Client: The site is a largely helical surface where tryptophans, alanines and glycines lie among charged side chains. How does a binder cover the nonpolar parts while accommodating the charges?

Consultant: That is the problem posed by this target, a primase C-terminal domain-containing protein from Gammaproteobacteria. Every outcome here is a prediction drawn from modelled complexes, and neither structures nor binding are measured.

Client: The target sequence is: MFERARLWAYKAIRQGWPDYPEWLAACVDRASGYNAQFAQPLPANEVRHTAKSIAKWTHQHLSPAGFR

The starting binder, a nanobody, is: QVQLQESGGGLVQPGGSLRLSCAASGFTSSISSRRWYRQAPGEEREFVAFIMAFTGISNYADSVKGRFTISRDNGKNTLYLQMNSLKPEDTAVYFCVAVDEFFNPSWGQGTQVTVSS

A model of the two together, with the target as the first chain:
């Protein structure tokens, strides 16, 4: 589940480079969508925690593609 | 191909309310968020609000916080903007926007909102 969110995040941030609050919201939204596909979804707190880690790392460590 | 059609604009007195709608069709890819922008004469387009497609997490420009509410219809691909306590400075063309999972926007044609006595 979180591998899919991470792989998406690597591609998406380079194409849009949104401000961090919007980026965090997008990562939470995407991870929550993937999580809902499981027969036994993880607790929302765990999903938010993992999505925050993905958002923080990608925003800090990847080069911006520019935001339009 | 995504197609967006705004409606609900018009003339309203200061302090009044309007509800804008944006019908969407032709979704062929994942949409990550829906947004409202506005543009007053002689000004650049201004962000108004966004809402995330799955969680419904939303945010607003400071100038409209507490007065405007963004929302969506469950499963109908319709976006709303409830505008309360309208002021003359809210006069603008309002655009709805669908943003895909890679932050590529698709824009509507706009609807005029005029706040005047």

Consultant: We number each chain sequentially, without an antibody numbering scheme. Every substitution is in the binder, and each variant is compared with the incumbent, the best design so far.

Client: In CDR2, Phe54 lies against the target's Ser32 and Gly33, and its backbone hydrogen-bonds to Asp29. How would binding shift with phenylalanine 54 to tyrosine?

Consultant: It would likely weaken. The model finds no reliable placement for this variant, so any reason is tentative, but the added hydroxyl may be awkward to accommodate so near the helix.

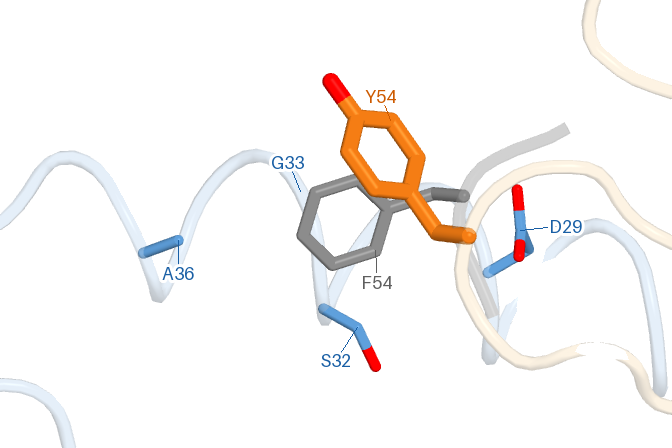
Phenylalanine 54 to tyrosine beside the target's Asp29, Ser32, Gly33 and Ala36, with the old side chain gray, the new one orange and target residues blue. Dashes in these pictures mark polar contacts in a single prediction; the text goes by what most predictions agree on, which may be fewer bonds.

Client: Ser30 in CDR1 has no consistent contact with the target. Would serine 30 to glycine help or hurt?

Consultant: Neither, really, by the prediction. Glycine makes no lasting contact either, which probably explains the indifference. The starting design remains the incumbent.

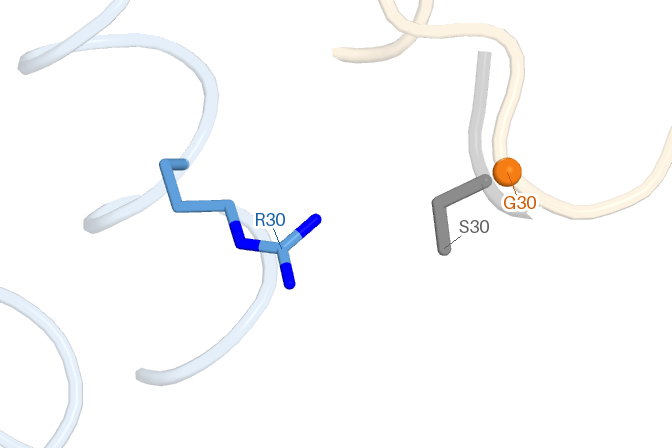
Serine 30 to glycine, shown with the target's Arg30.

Client: In CDR3, Glu101 rests against the target's Arg30 in a salt bridge, and its backbone hydrogen-bonds to Trp8. What would you expect from glutamate 101 to alanine?

Consultant: Expect stronger binding, probably. Alanine keeps the backbone bond and loses Arg30, so the contacts alone don't explain the gain. Perhaps the salt bridge doesn't repay the cost of stripping water from the carboxylate. Ala101 carries forward.

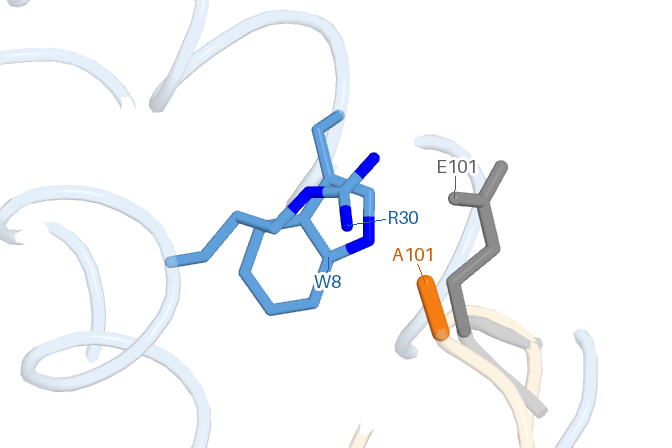
Glutamate 101 to alanine, with the target's Trp8 and Arg30.

Client: Phe54 now reaches the target's Ala36 as well as Ser32 and Gly33. How would binding respond to glutamine there, phenylalanine 54 to glutamine?

Consultant: It would likely weaken. Glutamine keeps the backbone bond and leans on the target's Asp29, but leaves those three small residues. They plausibly form a shallow platform better covered by a flat ring.

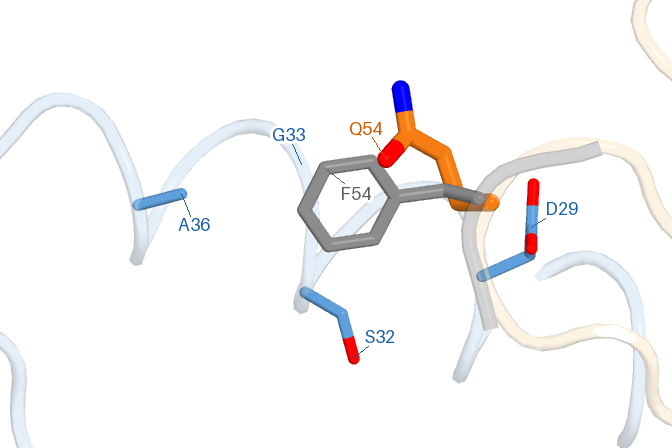
Phenylalanine 54 to glutamine, with the target's Asp29, Ser32, Gly33 and Ala36.

Client: Arg35 in CDR1 forms a salt bridge with the target's Glu22. Would arginine 35 to lysine help or hurt?

Consultant: Help, the model predicts. Lysine makes the same salt bridge, so the contacts offer no explanation, though its smaller charged tip may fit more easily. Lys35 joins the incumbent.

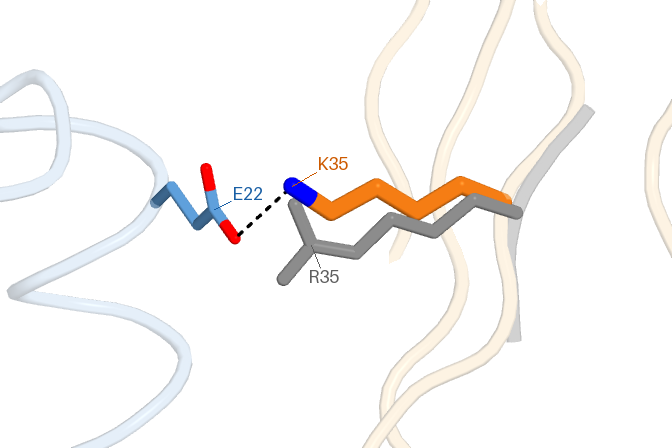
Arginine 35 to lysine, with the target's Glu22.

Client: In CDR2, Thr55 sits against the target's Asp29, hydrogen-bonding through both backbone and side chain, while Ile57 touches Ala25 and Val28. What would you expect from threonine 55 to histidine plus isoleucine 57 to tryptophan?

Consultant: Expect weaker binding, likely. Tryptophan adds the target's Leu24 and histidine adds Val28, but the side-chain hydrogen bond to Asp29 disappears. That loss may outweigh the extra packing, or the bulk may fit poorly. The two substitutions can't be separated.

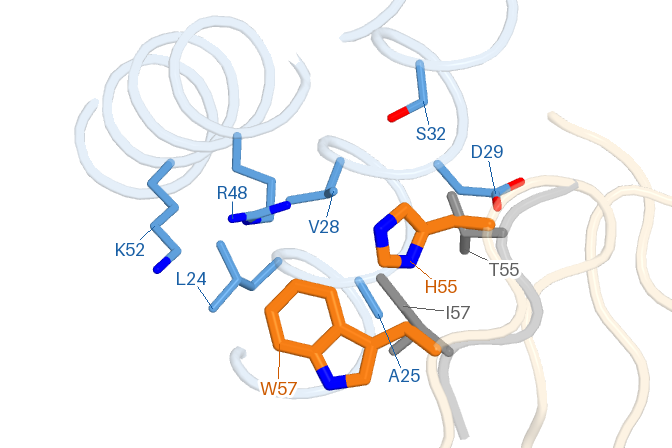
Threonine 55 to histidine and isoleucine 57 to tryptophan, with target residues including Leu24, Ala25, Val28 and Asp29.

Client: Phe103 in CDR3 nestles among the target's Ala12, Gly16, Pro18 and Trp23. How would binding shift with phenylalanine 103 to glycine?

Consultant: It would likely weaken a great deal. Glycine only grazes the target's Trp17. Removing the ring presumably leaves a nonpolar pocket empty.

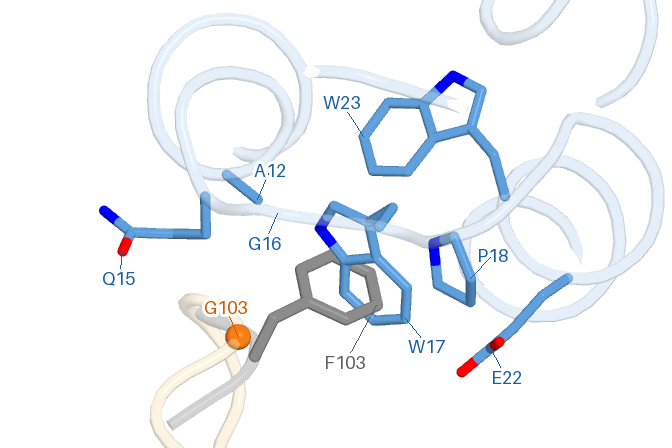
Phenylalanine 103 to glycine, with target residues including Ala12, Gly16, Trp17, Pro18 and Trp23.

Client: Phe54 covers the target's Ser32 and Gly33, and both it and Thr55 hydrogen-bond to Asp29. Would phenylalanine 54 to leucine with threonine 55 to serine help or hurt?

Consultant: Hurt, and badly, in the prediction. The hydrogen bonds survive, and the binder's Phe50 gains contact with the target's Pro21. But leucine moves off Ser32 and Gly33 onto Asp29, and serine loses threonine's packing. Hydrogen bonds alone seem insufficient, though either substitution could be responsible.

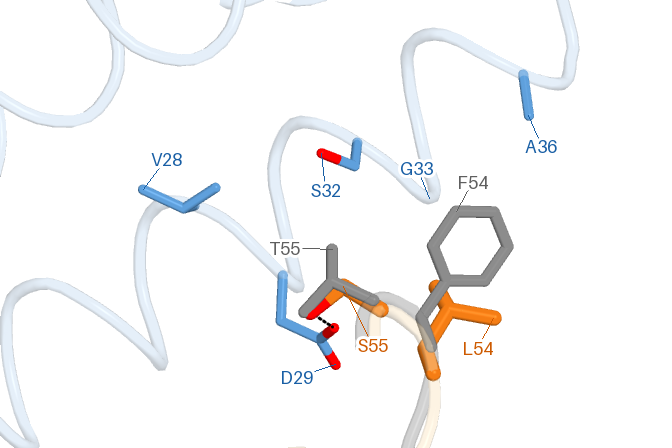
Phenylalanine 54 to leucine and threonine 55 to serine, with the target's Val28, Asp29, Ser32, Gly33 and Ala36.

Client: With Phe54 on that same platform and Phe103 in its pocket, what would you expect from phenylalanine 54 to histidine plus phenylalanine 103 to tyrosine?

Consultant: Expect much weaker binding, likely. Histidine gains a hydrogen bond to the target's Asp29 but leaves Ser32 and Gly33. Tyrosine keeps Gly16, Pro18 and Trp23 but loses Ala12. Both spots may prefer a wholly nonpolar ring, although this pair can't show how the loss divides.

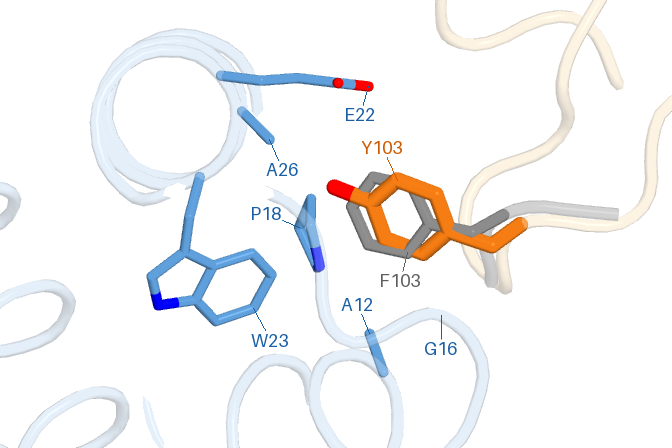
Phenylalanine 103 to tyrosine, with target residues including Ala12, Gly16, Pro18 and Trp23.

Client: In CDR2, Met52 lies over the target's Ala25, Ala26 and Asp29, and Ala53 just brushes Asp29. How would binding shift with methionine 52 to phenylalanine and alanine 53 to leucine?

Consultant: It would probably strengthen. Phenylalanine keeps methionine's contacts and adds the target's Glu22, while leucine still only brushes Asp29. A rigid ring may cover the two alanines well, but neither substitution is tested alone. Both enter the incumbent.

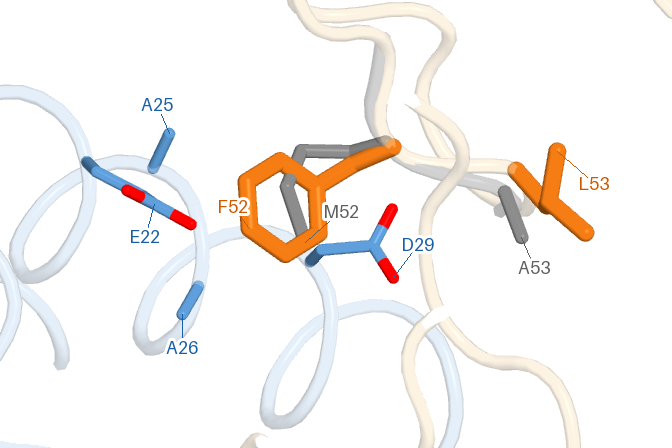
Methionine 52 to phenylalanine and alanine 53 to leucine, with the target's Glu22, Ala25, Ala26 and Asp29.

Client: Phe52 now spans the target's Glu22, Ala25, Ala26 and Asp29, and Gly56 hardly meets Asp29. Would phenylalanine 52 to tyrosine with glycine 56 to glutamate help or hurt?

Consultant: Hurt, according to the model. Tyrosine loses the target's Glu22 and glutamate stays marginal, although the binder's Thr55 picks up Val28. The hydroxyl may displace the ring, or the new negative charge may be unwelcome near Asp29.

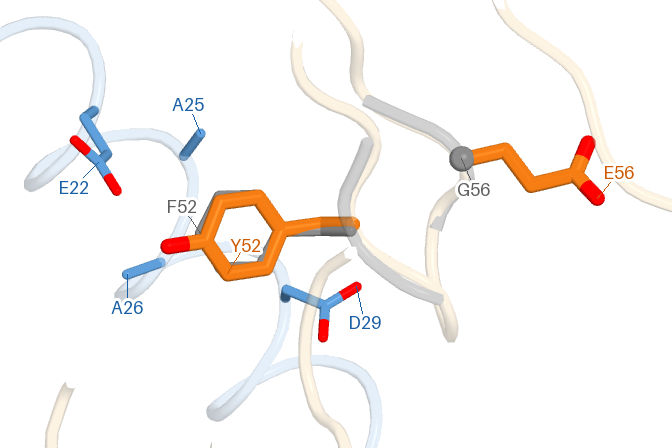
Phenylalanine 52 to tyrosine and glycine 56 to glutamate, with the target's Glu22, Ala25, Ala26 and Asp29.

Client: Phe102 in CDR3 rests on the target's Trp8, Lys11 and Ala12, while Phe52 holds its stretch of helix. What would you expect from phenylalanine 52 to tyrosine plus phenylalanine 102 to glutamate?

Consultant: Expect far weaker binding, likely, with no dependable bound arrangement. Glutamate could in principle pair with the target's Lys11, but it would replace a ring covering mostly nonpolar surface. That may be costly, though Tyr52 could share the blame.

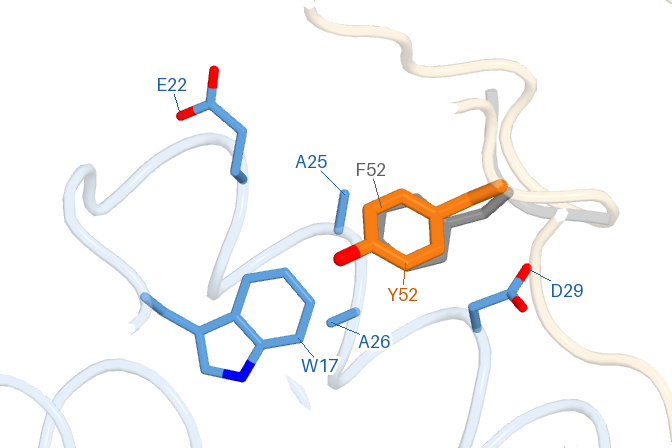
Phenylalanine 52 to tyrosine, with the target's Trp17, Glu22, Ala25, Ala26 and Asp29.

Client: In this incumbent, Phe103 touches the target's Ala12, Gly16, Pro18, Glu22, Trp23 and Ala26. How would binding shift with phenylalanine 103 to isoleucine?

Consultant: It would likely weaken sharply, and the model can't settle on a complex. Isoleucine is hydrophobic but shorter and branched, so the pocket probably needs the ring's shape and reach too.

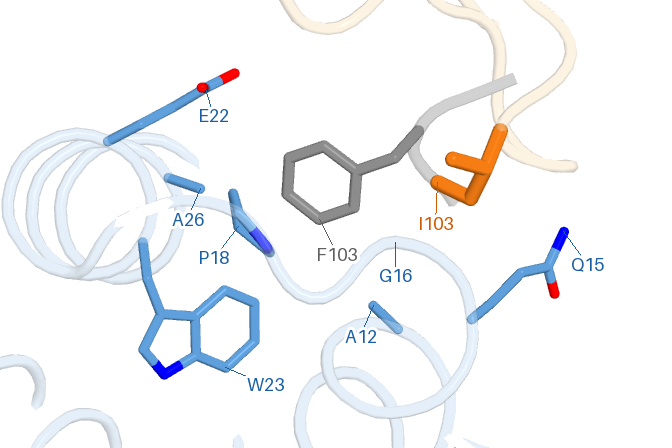
Phenylalanine 103 to isoleucine, overlaid on the incumbent's pose, with target residues including Ala12, Gly16, Pro18 and Trp23.

Client: Starting from the same ring in that pocket, would phenylalanine 103 to aspartate help or hurt?

Consultant: Hurt severely, the prediction says, again without a trustworthy placement. Aspartate would presumably underfill the pocket and bury a negative charge near the target's Glu22.

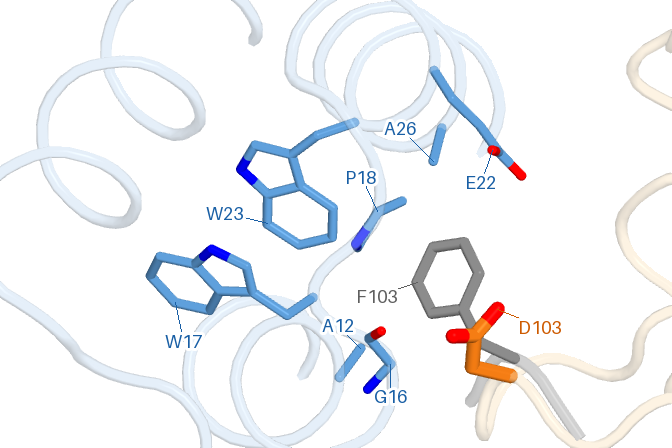
Phenylalanine 103 to aspartate, overlaid on the incumbent's pose, with target residues including Pro18, Glu22 and Trp23.

Client: Phe52 covers the target's Ala25 and Ala26 between Glu22 and Asp29, and Thr55 bonds to Asp29. What would you expect from phenylalanine 52 to lysine with threonine 55 to asparagine?

Consultant: Expect much weaker binding, likely. No convincing complex emerges, despite the acids near the lysine. The alanines may need nonpolar cover, and asparagine may not reproduce threonine's hold on the target's Asp29, but their shares are unknown.

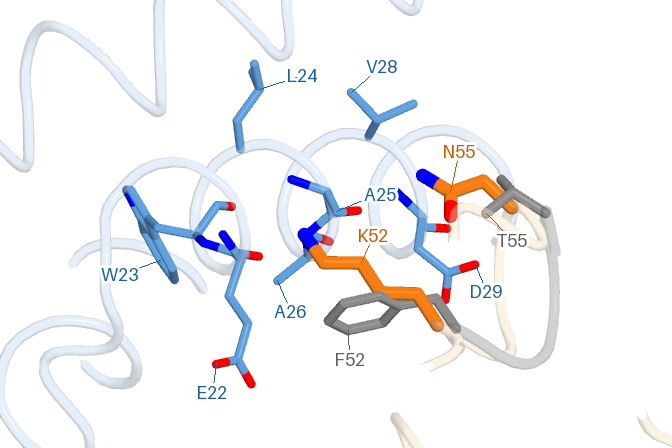
Phenylalanine 52 to lysine and threonine 55 to asparagine, overlaid on the incumbent's pose, with target residues including Glu22, Ala25, Ala26 and Asp29.

Client: Phe50 in CDR2 lies against the target's Glu22 and Ala25. How would binding shift with phenylalanine 50 to aspartate?

Consultant: It would likely weaken greatly. The packing is lost and a carboxylate lands close to the target's Glu22, where repulsion probably adds to the cost. The binder's Thr55 gains Val28, apparently to little effect.

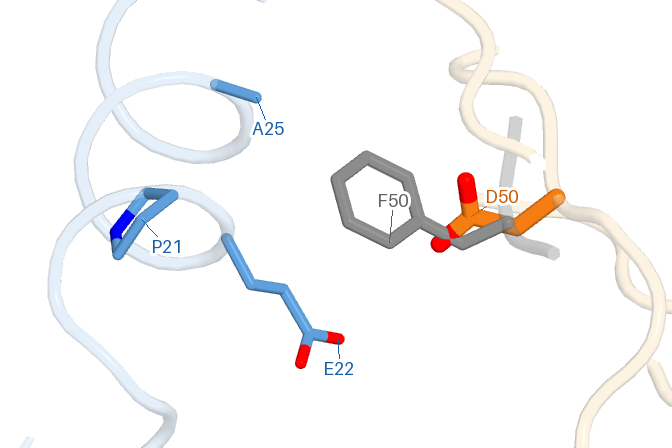
Phenylalanine 50 to aspartate, with the target's Pro21, Glu22 and Ala25.

Client: Which design comes out best overall?

Consultant: The one carrying Lys35, Phe52, Leu53 and Ala101. It is predicted to bind far better than the start, with moderate confidence in its modelled interface.

Its sequence is: QVQLQESGGGLVQPGGSLRLSCAASGFTSSISSRKWYRQAPGEEREFVAFIFLFTGISNYADSVKGRFTISRDNGKNTLYLQMNSLKPEDTAVYFCVAVDAFFNPSWGQGTQVTVSS

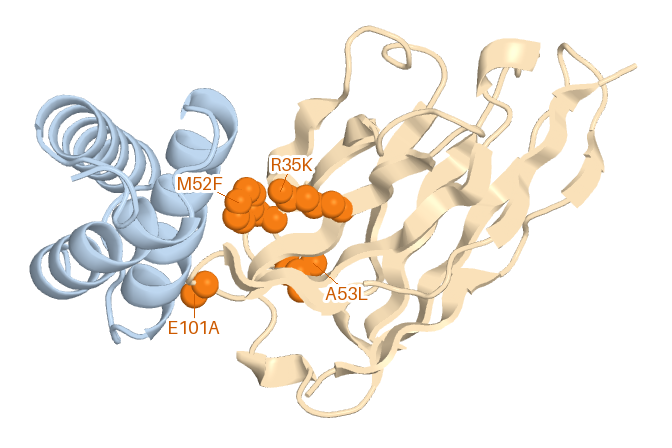
The whole final complex, with the target pale blue, the binder pale orange and side chains that differ from the start as orange spheres.

Client: What does this target want from a binder?

Consultant: The predictions favor nonpolar rings on its nonpolar patches. The clearest case is the binder's Phe103, in the pocket around the target's Pro18 and Trp23. Phe54 suits the target's Ser32, Gly33 and Ala36, and Phe50 suits Glu22 and Ala25. Phe52 over the target's Ala25 and Ala26, and Phe102 against Trp8, Lys11 and Ala12, also look valuable, though their evidence comes from paired substitutions.

Around those rings, the favored design pairs Lys35 with the target's Glu22, and Thr55 with Asp29, while Ile57 covers Val28. It has a small, neutral Ala101 whose backbone bonds to the target's Trp8, and its Asn104 hydrogen-bonds to Gln15. The predictions argue against shrinking the rings, making them polar or placing an acid beside the target's Glu22, and against assuming that every salt bridge is worth keeping.